The protein component of bacterial ribonuclease P helps the enzyme's RNA subunit process precursor transfer RNAs, and the target here is that protein from Candidatus Magasanikbacteria. The site chosen on it poses a mixed chemical problem. Arginines and lysines give much of it a strong positive charge, yet between them lie greasy patches: two phenylalanines on a helix, and a strand edge that runs into a loop carrying a leucine. A binder has to answer the charge with acidic groups and cover the greasy patches with nonpolar ones, often within a few residues of each other.

The binder is a small helical protein of 91 residues. Each candidate below carries one or more mutations made on the running best, the most favorable design so far, and replaces it only if it is predicted to do better. Structures and effects alike are computed, the effects from interface scores, and no experiment has tested them.

Target sequence: MLLSINRLSEDRDFKRIFKFGQSFYSRNLQLKLAKKAVGQSKFGFVIGLVVSKKATIRNRLKRQVREAVRILYKNGLVKPNFDVVIKIKSSLIGADYKDIKAEVEYLLKKAGILM

Starting binder sequence: SEEEAERRAERRADEILEAVDEIRRAAPGERLAKVEELVEIIERQAAERRAYGESSMQIMFDPNEIVEVLRELVPDLPEEKARRILAAAFQ

Modelled complex:
Amino acid sequence: MLLSINRLSEDRDFKRIFKFGQSFYSRNLQLKLAKKAVGQSKFGFVIGLVVSKKATIRNRLKRQVREAVRILYKNGLVKPNFDVVIKIKSSLIGADYKDIKAEVEYLLKKAGILM
Amino acid sequence: SEEEAERRAERRADEILEAVDEIRRAAPGERLAKVEELVEIIERQAAERRAYGESSMQIMFDPNEIVEVLRELVPDLPEEKARRILAAAFQ
Repeated sequence: MLLSINRLSEDRDFKRIFKFGQSFYSRNLQLKLAKKAVGQSKFGFVIGLVVSKKATIRNRLKRQVREAVRILYKNGLVKPNFDVVIKIKSSLIGADYKDIKAEVEYLLKKAGILM
Repeated sequence: SEEEAERRAERRADEILEAVDEIRRAAPGERLAKVEELVEIIERQAAERRAYGESSMQIMFDPNEIVEVLRELVPDLPEEKARRILAAAFQ
């Protein structure tokens, strides 16, 4: 689980990221980020409308993406000073965790926030 | 509790998905009325999140994606509908 200090919690921060954030894409994910002057990076996770009608599947996918980010951040591999939203755009049904983690890592590197 | 907040978020997500399906199934002349029903659902859900002290972390879907889907289903979507969806999501 991401530490609470690393979770987006304010609606104005979500609004700023959704409206003004710079976008990066991978096969199944979208990342939006906004730089901030100070502070640890914070992360939010959303899911696309077409990914799954089953709540258990939507929750599992969000948890796996969140866990991939948690591990990378815990290991010091993600730069500070960014607010980030990651959206699951298409179905990852059938993908195992290592494939999800690899795609998250690729996307963070593409966004220029991987150390 | 966090478990209760997650159950509320999933119920809200299911409501949105069903409302979108209802718009998709509706005859073209009926779709704008169904869009209004979805907008009202989203506004009620935002008020519910505020009442429970929940943040936008409890949002399951990207509000911009919802607007994009509605524009595909209703090409002349009134801008007022889009503005209300985004306003409710970002309070």

In the starting model, the binder's first helix faces the target's basic helix: Glu10 and Asp14 form salt bridges with Arg58, and Asp21 with Lys53. A binder loop, residues 55 to 62, runs past the target's Ser9, Asp11 and Phe14 and on to Ile47. The third helix places Glu65, Ile66 and Val69 around the target's Leu49, and Phe90, near the binder's end, covers Phe14, Lys15 and Phe18.

The first candidate carries Ala89 to Phe, at the end of the binder's fourth helix. It is predicted to bind more tightly and becomes the running best. Ala89 has no steady contact with the target, and Phe89 only grazes the target's Asp11, while the binder's Met57 loses its contact with Phe14. The contacts therefore don't explain the gain.

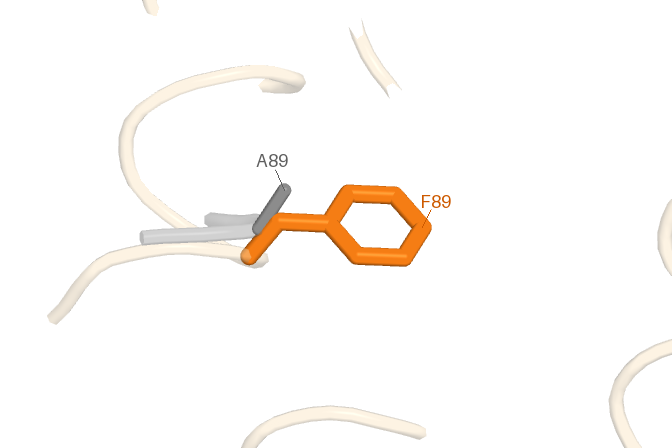
Ala89 to Phe, with the old side chain in gray and the new one in orange; target residues would be blue, but none is close enough to be drawn. Throughout, dashed lines are the polar contacts of just the one model drawn; a bond that most other predictions lack is treated as absent in the text.

Next come three mutations together: Asn64 to Leu and Ile66 to Leu in the third helix, and Phe90 to Leu near the end of the chain. The candidate is predicted to destabilize the complex severely, and the running best stands. Before the change, Asn64 grazes the target's Phe18, Ile66 rests against Leu49, and Phe90 covers Phe14, Lys15 and Phe18. Afterwards the model no longer places the binder with confidence, so new contacts can't be read. Losing the aromatic ring at 90 may contribute, but the three mutations aren't separated.

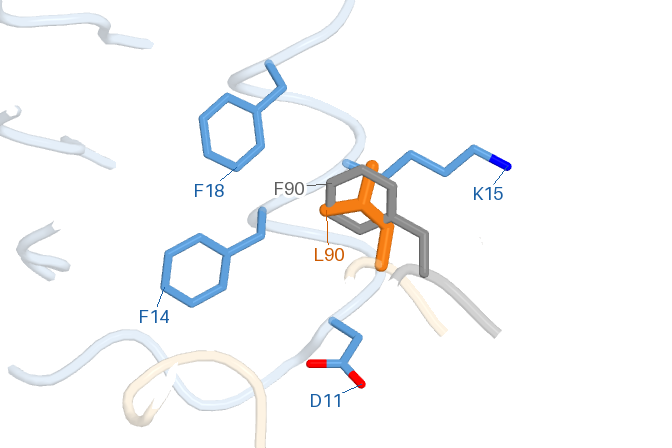
Phe90 to Leu beside the target's Asp11, Phe14, Lys15 and Phe18.

Phe61 to Val is a single mutation in the binder's loop. This candidate is predicted to bind far more weakly and is dropped. Phe61 lies across the target's Ile47, Gly48 and Leu49, where the strand edge turns into the loop. With Val61 the predicted placement is no longer reliable. Valine is much smaller, so it probably leaves part of this greasy surface uncovered.

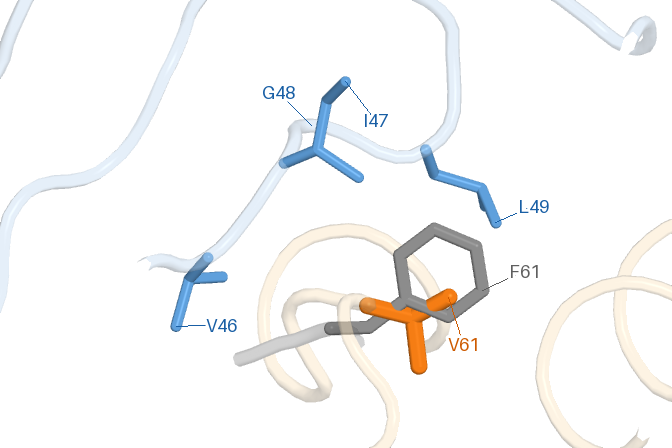
Phe61 to Val beside the target's Val46, Ile47, Gly48 and Leu49.

Another candidate combines Glu2 to Gly in the first helix with Phe90 to Tyr and Gln91 to Glu at the end of the chain. It is predicted to destabilize the complex by a wide margin, so the running best is kept. There, Glu2 forms a salt bridge with the target's Arg7, Phe90 covers the two phenylalanines and Lys15, and Gln91 makes slight contact with Asp11. The new model gives no trustworthy pose. Removing an acid that faces an arginine, and adding one near an aspartate, are both plausible costs, but the trio can't be divided.

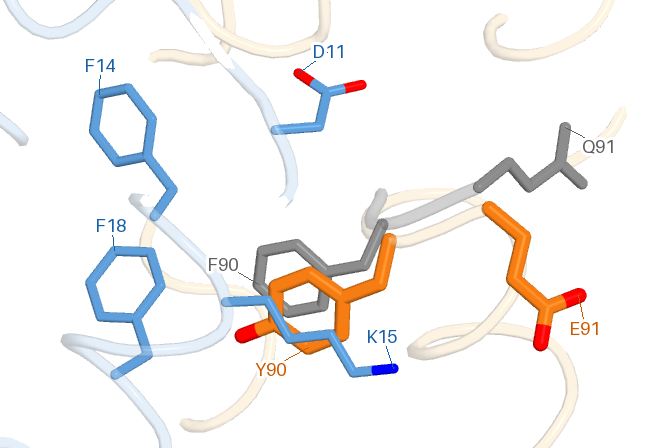
Phe90 to Tyr and Gln91 to Glu beside the target's Asp11, Phe14, Lys15 and Phe18.

In the first helix, Asp14 to Thr leaves the predicted stability of the complex about the same, and the running best doesn't change. Asp14 forms a salt bridge with the target's Arg58; Thr14 replaces it with a hydrogen bond to the same arginine, and the binder's Met57 regains contact with Phe14. A polar partner for Arg58 seems to be enough here, even without a charge.

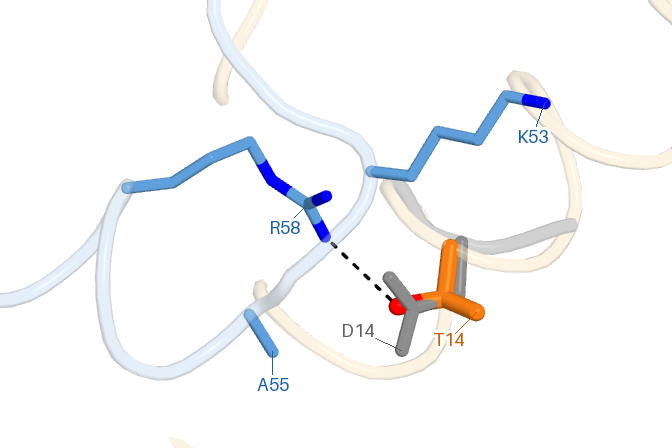
Asp14 to Thr beside the target's Lys53, Ala55 and Arg58.

Glu10 to Asp, Phe61 to Tyr and Ile66 to Thr now arrive together. The candidate is predicted to bind far more weakly and goes no further. Glu10 rests against the target's Ala55 and Asn59, Phe61 covers Ile47 to Leu49, and Ile66 also touches Leu49. None of the replacements can be assigned contacts, because the pose is uncertain. Two of them bring polar groups to a greasy surface, which is a likely cost, though no single mutation can be blamed.

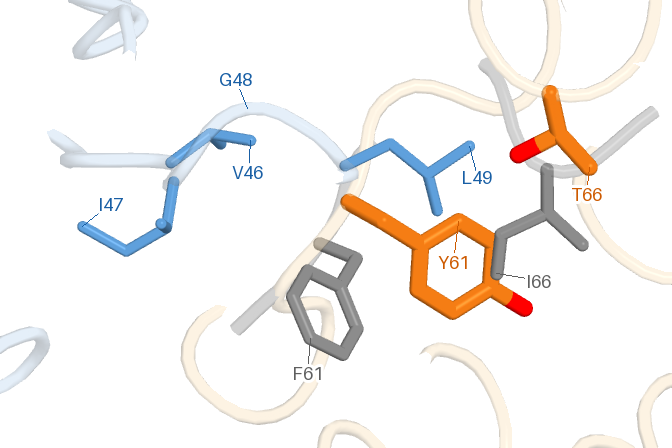
Phe61 to Tyr and Ile66 to Thr beside the target's Val46, Ile47, Gly48 and Leu49.

A further trio joins Glu2 to Arg, Glu10 to Tyr and Ser56 to Lys. It is predicted to destabilize the complex greatly, and the running best remains in place. Glu2 has its salt bridge with Arg7, Glu10 its contacts with Ala55 and Asn59, and Ser56 hydrogen bonds to Asp11 while touching Phe14. The replacements yield no dependable pose. Two acids are lost and two positive charges gained against a basic surface, so charge repulsion is a reasonable suspect for the set as a whole.

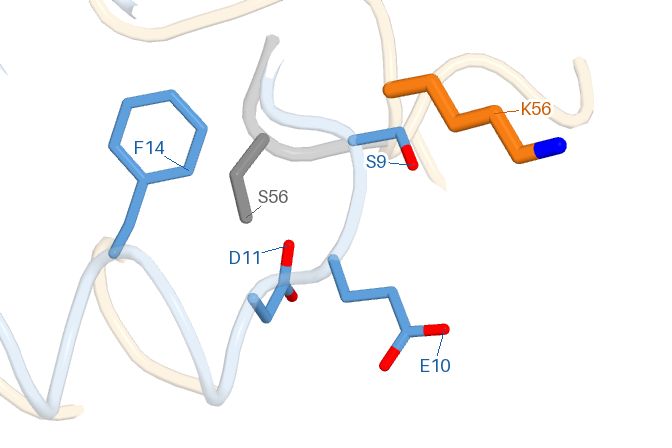
Ser56 to Lys, laid onto the earlier design's pose, beside the target's Ser9, Glu10, Asp11 and Phe14.

Phe90 to Tyr, seen earlier in company, is now tried alone. The candidate is predicted to bind more weakly, and the running best stays. Phe90 touches Phe14, Lys15 and Phe18; Tyr90 keeps Lys15 and Phe18 but loses Phe14. The ring is still there, so the added polar hydroxyl is the likely burden. The loss is smaller than that of the earlier trio, which suggests that this mutation alone doesn't account for the trio's result.

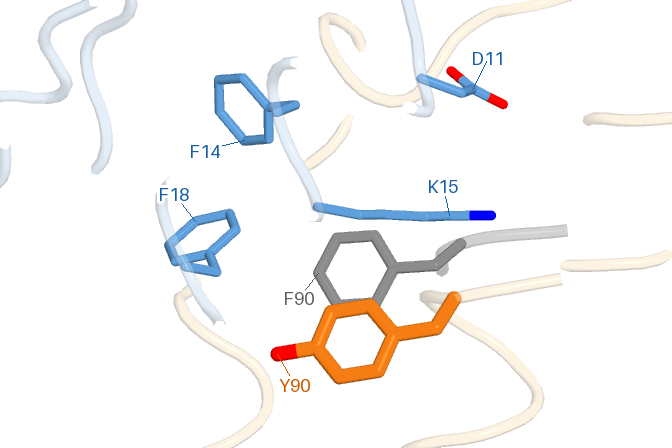
Phe90 to Tyr beside the target's Asp11, Phe14, Lys15 and Phe18.

Glu10 to Gly in the first helix is paired with Met57 to Glu in the loop. Together they are predicted to stabilize the complex, and the pair is carried forward as the running best. Glu10 gives up its contacts with Ala55 and Asn59, while Gly10 makes a backbone hydrogen bond to Arg58. Met57 only grazes Leu8 and Phe14, whereas Glu57 forms a salt bridge with the target's Arg7. Ser56 also gains a backbone pairing with Ser9, and Ile59 a contact with Val46. The new opposite-charge pair at Arg7 is a natural explanation, but the two mutations aren't tested apart.

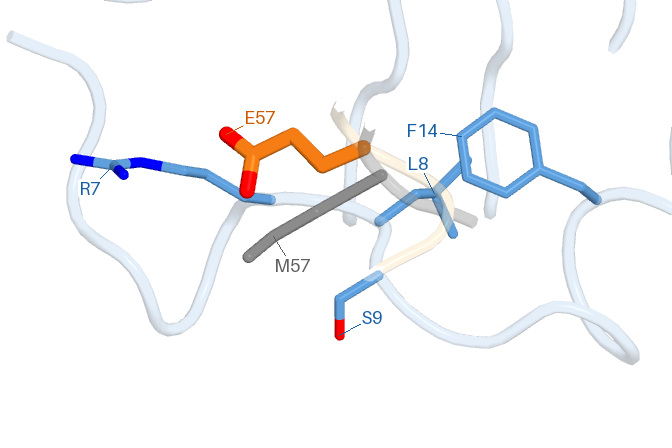
Met57 to Glu beside the target's Arg7, Leu8, Ser9 and Phe14.

Ser56 to Gly, in the same loop, is predicted to make little difference to binding, so the running best is retained. Ser56 pairs with the target's Ser9 through its backbone, hydrogen bonds to Asp11 and touches Phe14. Gly56 keeps only the backbone pairing. Elsewhere, the binder's Glu6 gains a salt bridge with Arg63 and Glu57 a backbone hydrogen bond to Lys62, while Ile59 loses Val46. These gains may offset what the serine side chain gave.

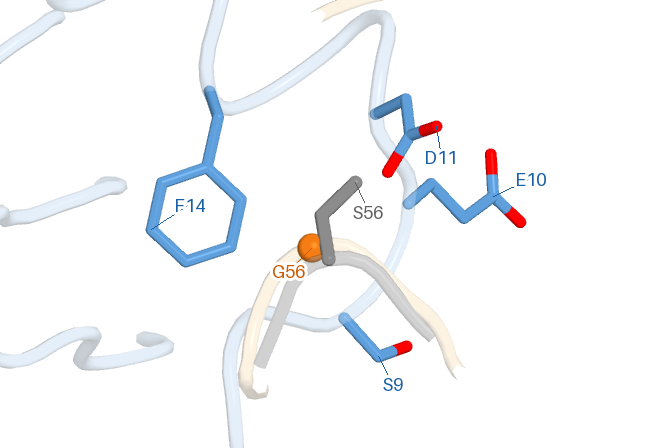
Ser56 to Gly beside the target's Ser9, Glu10, Asp11 and Phe14.

Glu65 to Ile is a single mutation in the third helix. It is predicted to destabilize the complex drastically, and it isn't kept. Glu65 does several jobs at once: it lies against Gly48 and Leu49, its side chain hydrogen bonds to the backbone of Leu49, and it forms a salt bridge with Lys87. With Ile65 the model finds no reliable arrangement. Isoleucine can offer greasy contact but can't replace the charge or the hydrogen bond, which probably explains the loss.

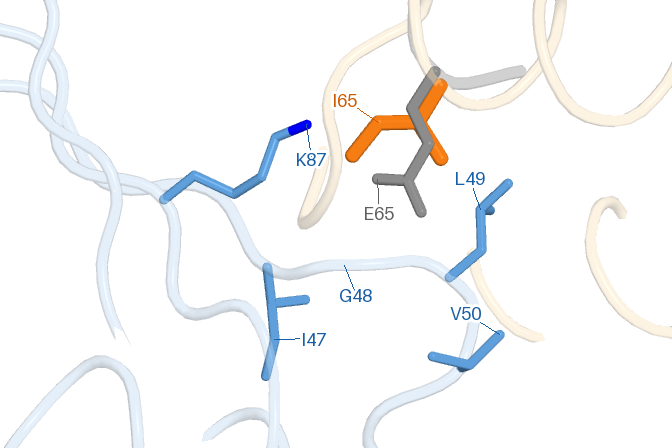
Glu65 to Ile, laid onto the earlier design's pose, beside the target's Ile47, Gly48, Leu49, Val50 and Lys87.

Phe61 to Met returns to the strand edge. The candidate is predicted to bind more weakly, and the running best holds. Phe61 sits firmly on Ile47, Gly48 and Leu49, while Met61 makes only light contact with Val46, Ile47, Leu49 and Arg58, and Ile59 loses Val46. Methionine is nonpolar and fairly long but has no ring, so it probably covers this surface less firmly.

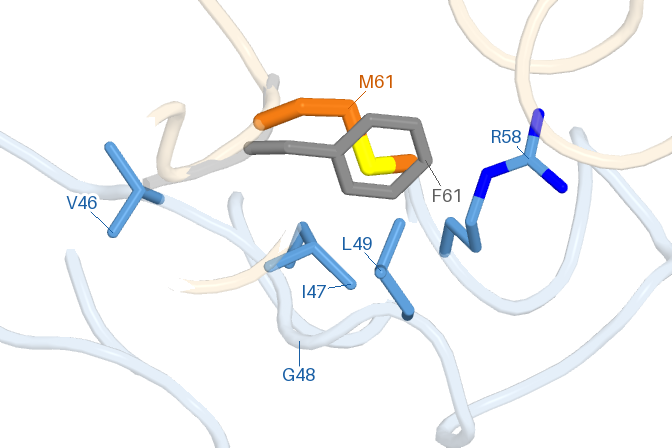
Phe61 to Met beside the target's Val46, Ile47, Gly48, Leu49 and Arg58.

Glu2 to Gln, near the start of the first helix, leaves predicted binding essentially unchanged, and the running best carries on as it is. Glu2 forms a salt bridge with Arg7, and Gln2 has no steady contact with the target. The loss may matter little because Glu57 also pairs with Arg7 in this background.

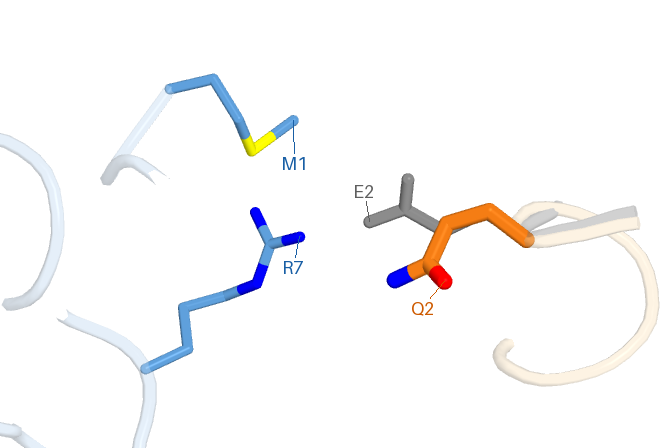
Glu2 to Gln beside the target's Met1 and Arg7.

Glu2 to His is then combined with Asp14 to Phe. The pair is predicted to bind far more weakly and is set aside. Both original acids form salt bridges, Glu2 with Arg7 and Asp14 with Arg58, and the new model is too uncertain to show what replaces them. Phenylalanine can't pair with Arg58 as aspartate or threonine does, which may be part of the problem, though the mutations aren't separated.

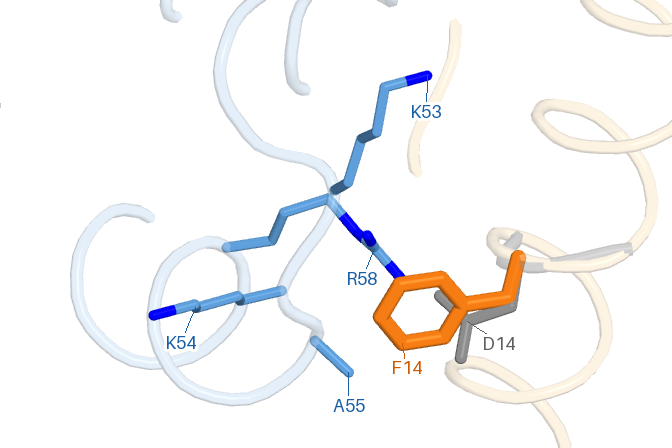
Asp14 to Phe, laid onto the earlier design's pose, beside the target's Lys53, Lys54, Ala55 and Arg58.

The next candidate holds Ala19 to Gly in the first helix, Ile59 to Met in the loop and Asn64 to Tyr in the third helix. It is predicted to bind more tightly and becomes the running best. Position 19 has no steady contact before or after. Ile59 touches Phe14 and Val46; Met59 touches Phe14 and Phe18, and the backbone hydrogen bond to Lys62 survives. Asn64 only grazes Phe18, but Tyr64 rests against it. Glu6 gains a salt bridge with Arg63, while Phe61 loses Gly48. Fuller cover of the greasy Phe18 is a plausible reason, with credit shared among the three.

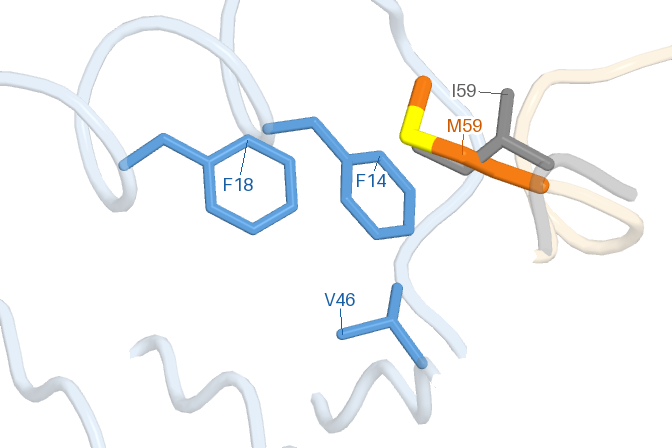
Ile59 to Met beside the target's Phe14, Phe18 and Val46.

Leu17 to Ile in the first helix is joined by Phe90 to Asp. This candidate is predicted to destabilize the complex strongly, and the running best survives. Leu17 moves off Leu49 when it becomes isoleucine, which touches Lys53 instead. Phe90 covers Phe14, Lys15 and Phe18, whereas Asp90 keeps only Lys15, now through a salt bridge. One new charge pair probably can't repay the greasy contact lost, though the two mutations share the result.

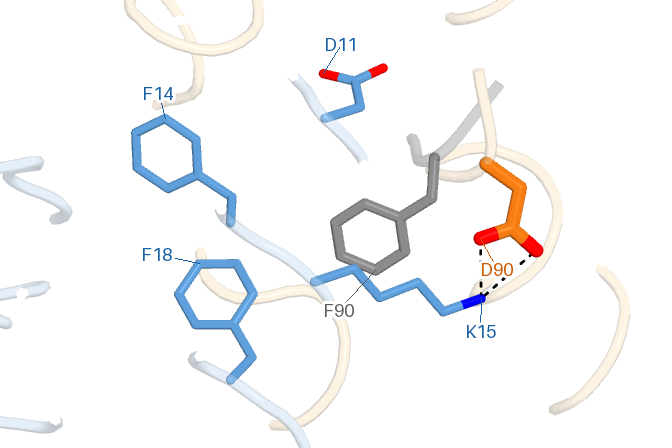
Phe90 to Asp beside the target's Asp11, Phe14, Lys15 and Phe18.

Asp21 to Glu, Ser56 to Arg and Phe61 to Ile form another trio. It is predicted to bind far more weakly, so nothing is carried over. Asp21 has a salt bridge with Lys53 that Glu21 doesn't keep. Arg56 gains a salt bridge with Asp11 but loses the serine's backbone pairing with Ser9, and Ile61 still touches Leu49. Met59 and Pro63 both lose Phe18. The broad loss of contacts fits the outcome without singling out a cause.

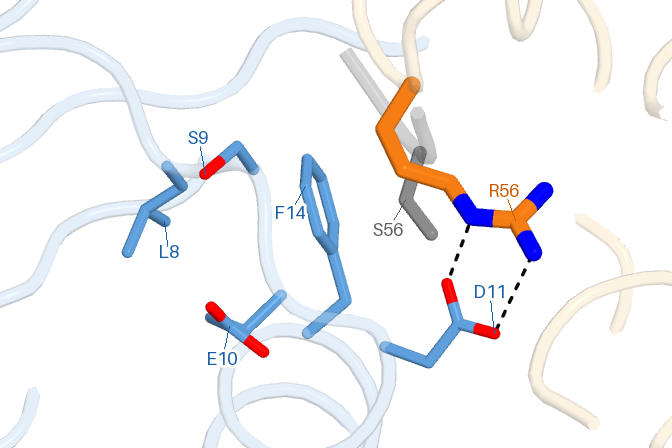
Ser56 to Arg beside the target's Leu8, Ser9, Glu10, Asp11 and Phe14.

Asp14 to Thr comes back, now with Ala27 to Pro in a loop and Ala82 to Gly in the fourth helix. Predicted stability is about level with the running best, which is kept. Thr14 again exchanges the salt bridge with Arg58 for a hydrogen bond, and positions 27 and 82 have no steady contact before or after. The result agrees with the earlier test of threonine alone.

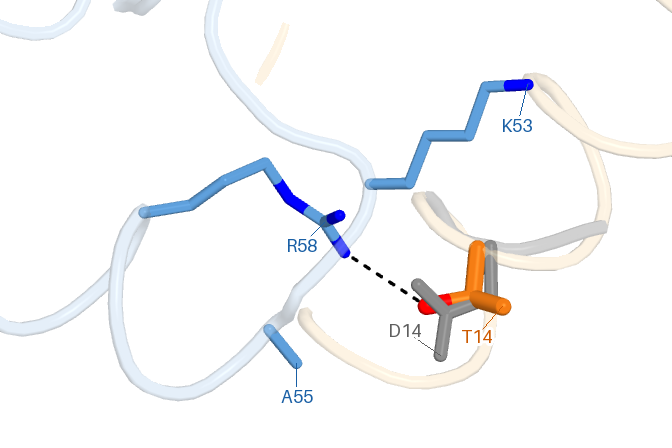
Asp14 to Thr beside the target's Lys53, Ala55 and Arg58.

Gly10 to Glu, Gly19 to Ala and Glu57 to Met restore three starting residues at once. The candidate is predicted to bind more weakly, and the running best stays in front. Glu10 regains Ala55 and Asn59, with a hydrogen bond to the latter, but Met57 loses the salt bridge with Arg7 and only grazes Leu8 and Phe14. Glu6 also loses Asn59 and Arg63, and Ser56 its pairing with Ser9. Losing the charge pair at Arg7 is a likely contributor, but the three reversals aren't separated.

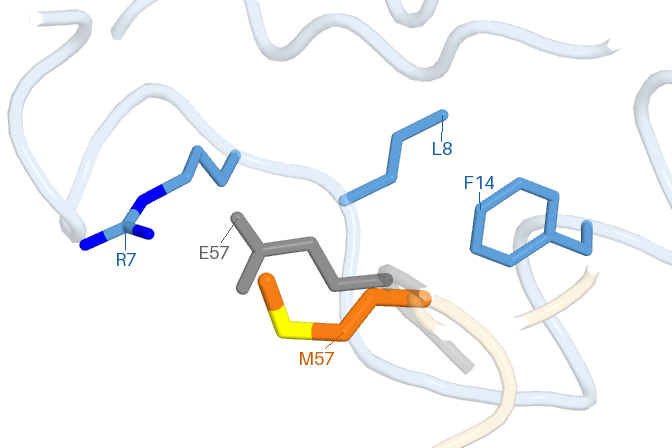
Glu57 to Met beside the target's Arg7, Leu8 and Phe14.

The overall best is therefore the design carrying Gly10, Gly19, Glu57, Met59, Tyr64 and Phe89. It is predicted to bind far more tightly than the starting design, with a confidently modelled interface.

Final binder sequence: SEEEAERRAGRRADEILEGVDEIRRAAPGERLAKVEELVEIIERQAAERRAYGESSEQMMFDPYEIVEVLRELVPDLPEEKARRILAAFFQ

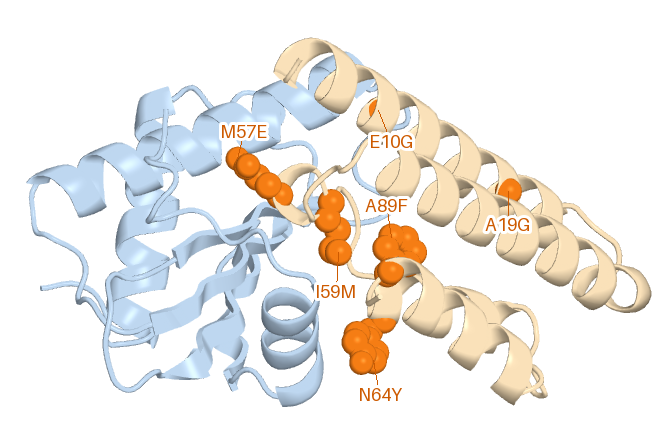
The whole final complex, with the target in pale blue, the binder in pale orange, and the side chains that differ from the start as orange spheres.

For this target, the predictions favor a binder that puts each kind of side chain where the surface calls for it. The clearest evidence comes from mutations tested alone. Position 61 favors phenylalanine over the target's Ile47 to Leu49 stretch, since both valine and methionine cost predicted affinity. Position 90 favors phenylalanine against Phe14 and Phe18; even tyrosine is worse. Position 65 favors glutamate, which serves Lys87 and the backbone of Leu49 together, and a purely greasy replacement does badly.

Other lessons keep some doubt. An acid at 57, facing Arg7, looks helpful, but it was gained and lost along with changes at position 10. Tyrosine at 64 and methionine at 59 appear to suit Phe18, though they arrived together. Position 14 accepts aspartate or threonine opposite Arg58, while phenylalanine appears only in a failed pair. Position 56 tolerates serine or glycine, and lysine and arginine appear only in failed groups. Position 2 tolerates the loss of its charge, at least when Glu57 is present.

What the predictions advise against, then, is trimming or adding polarity to the aromatic contacts at 61 and 90, and giving up the acid at 65. Phe89 is a reminder that a predicted gain can come without a contact to explain it.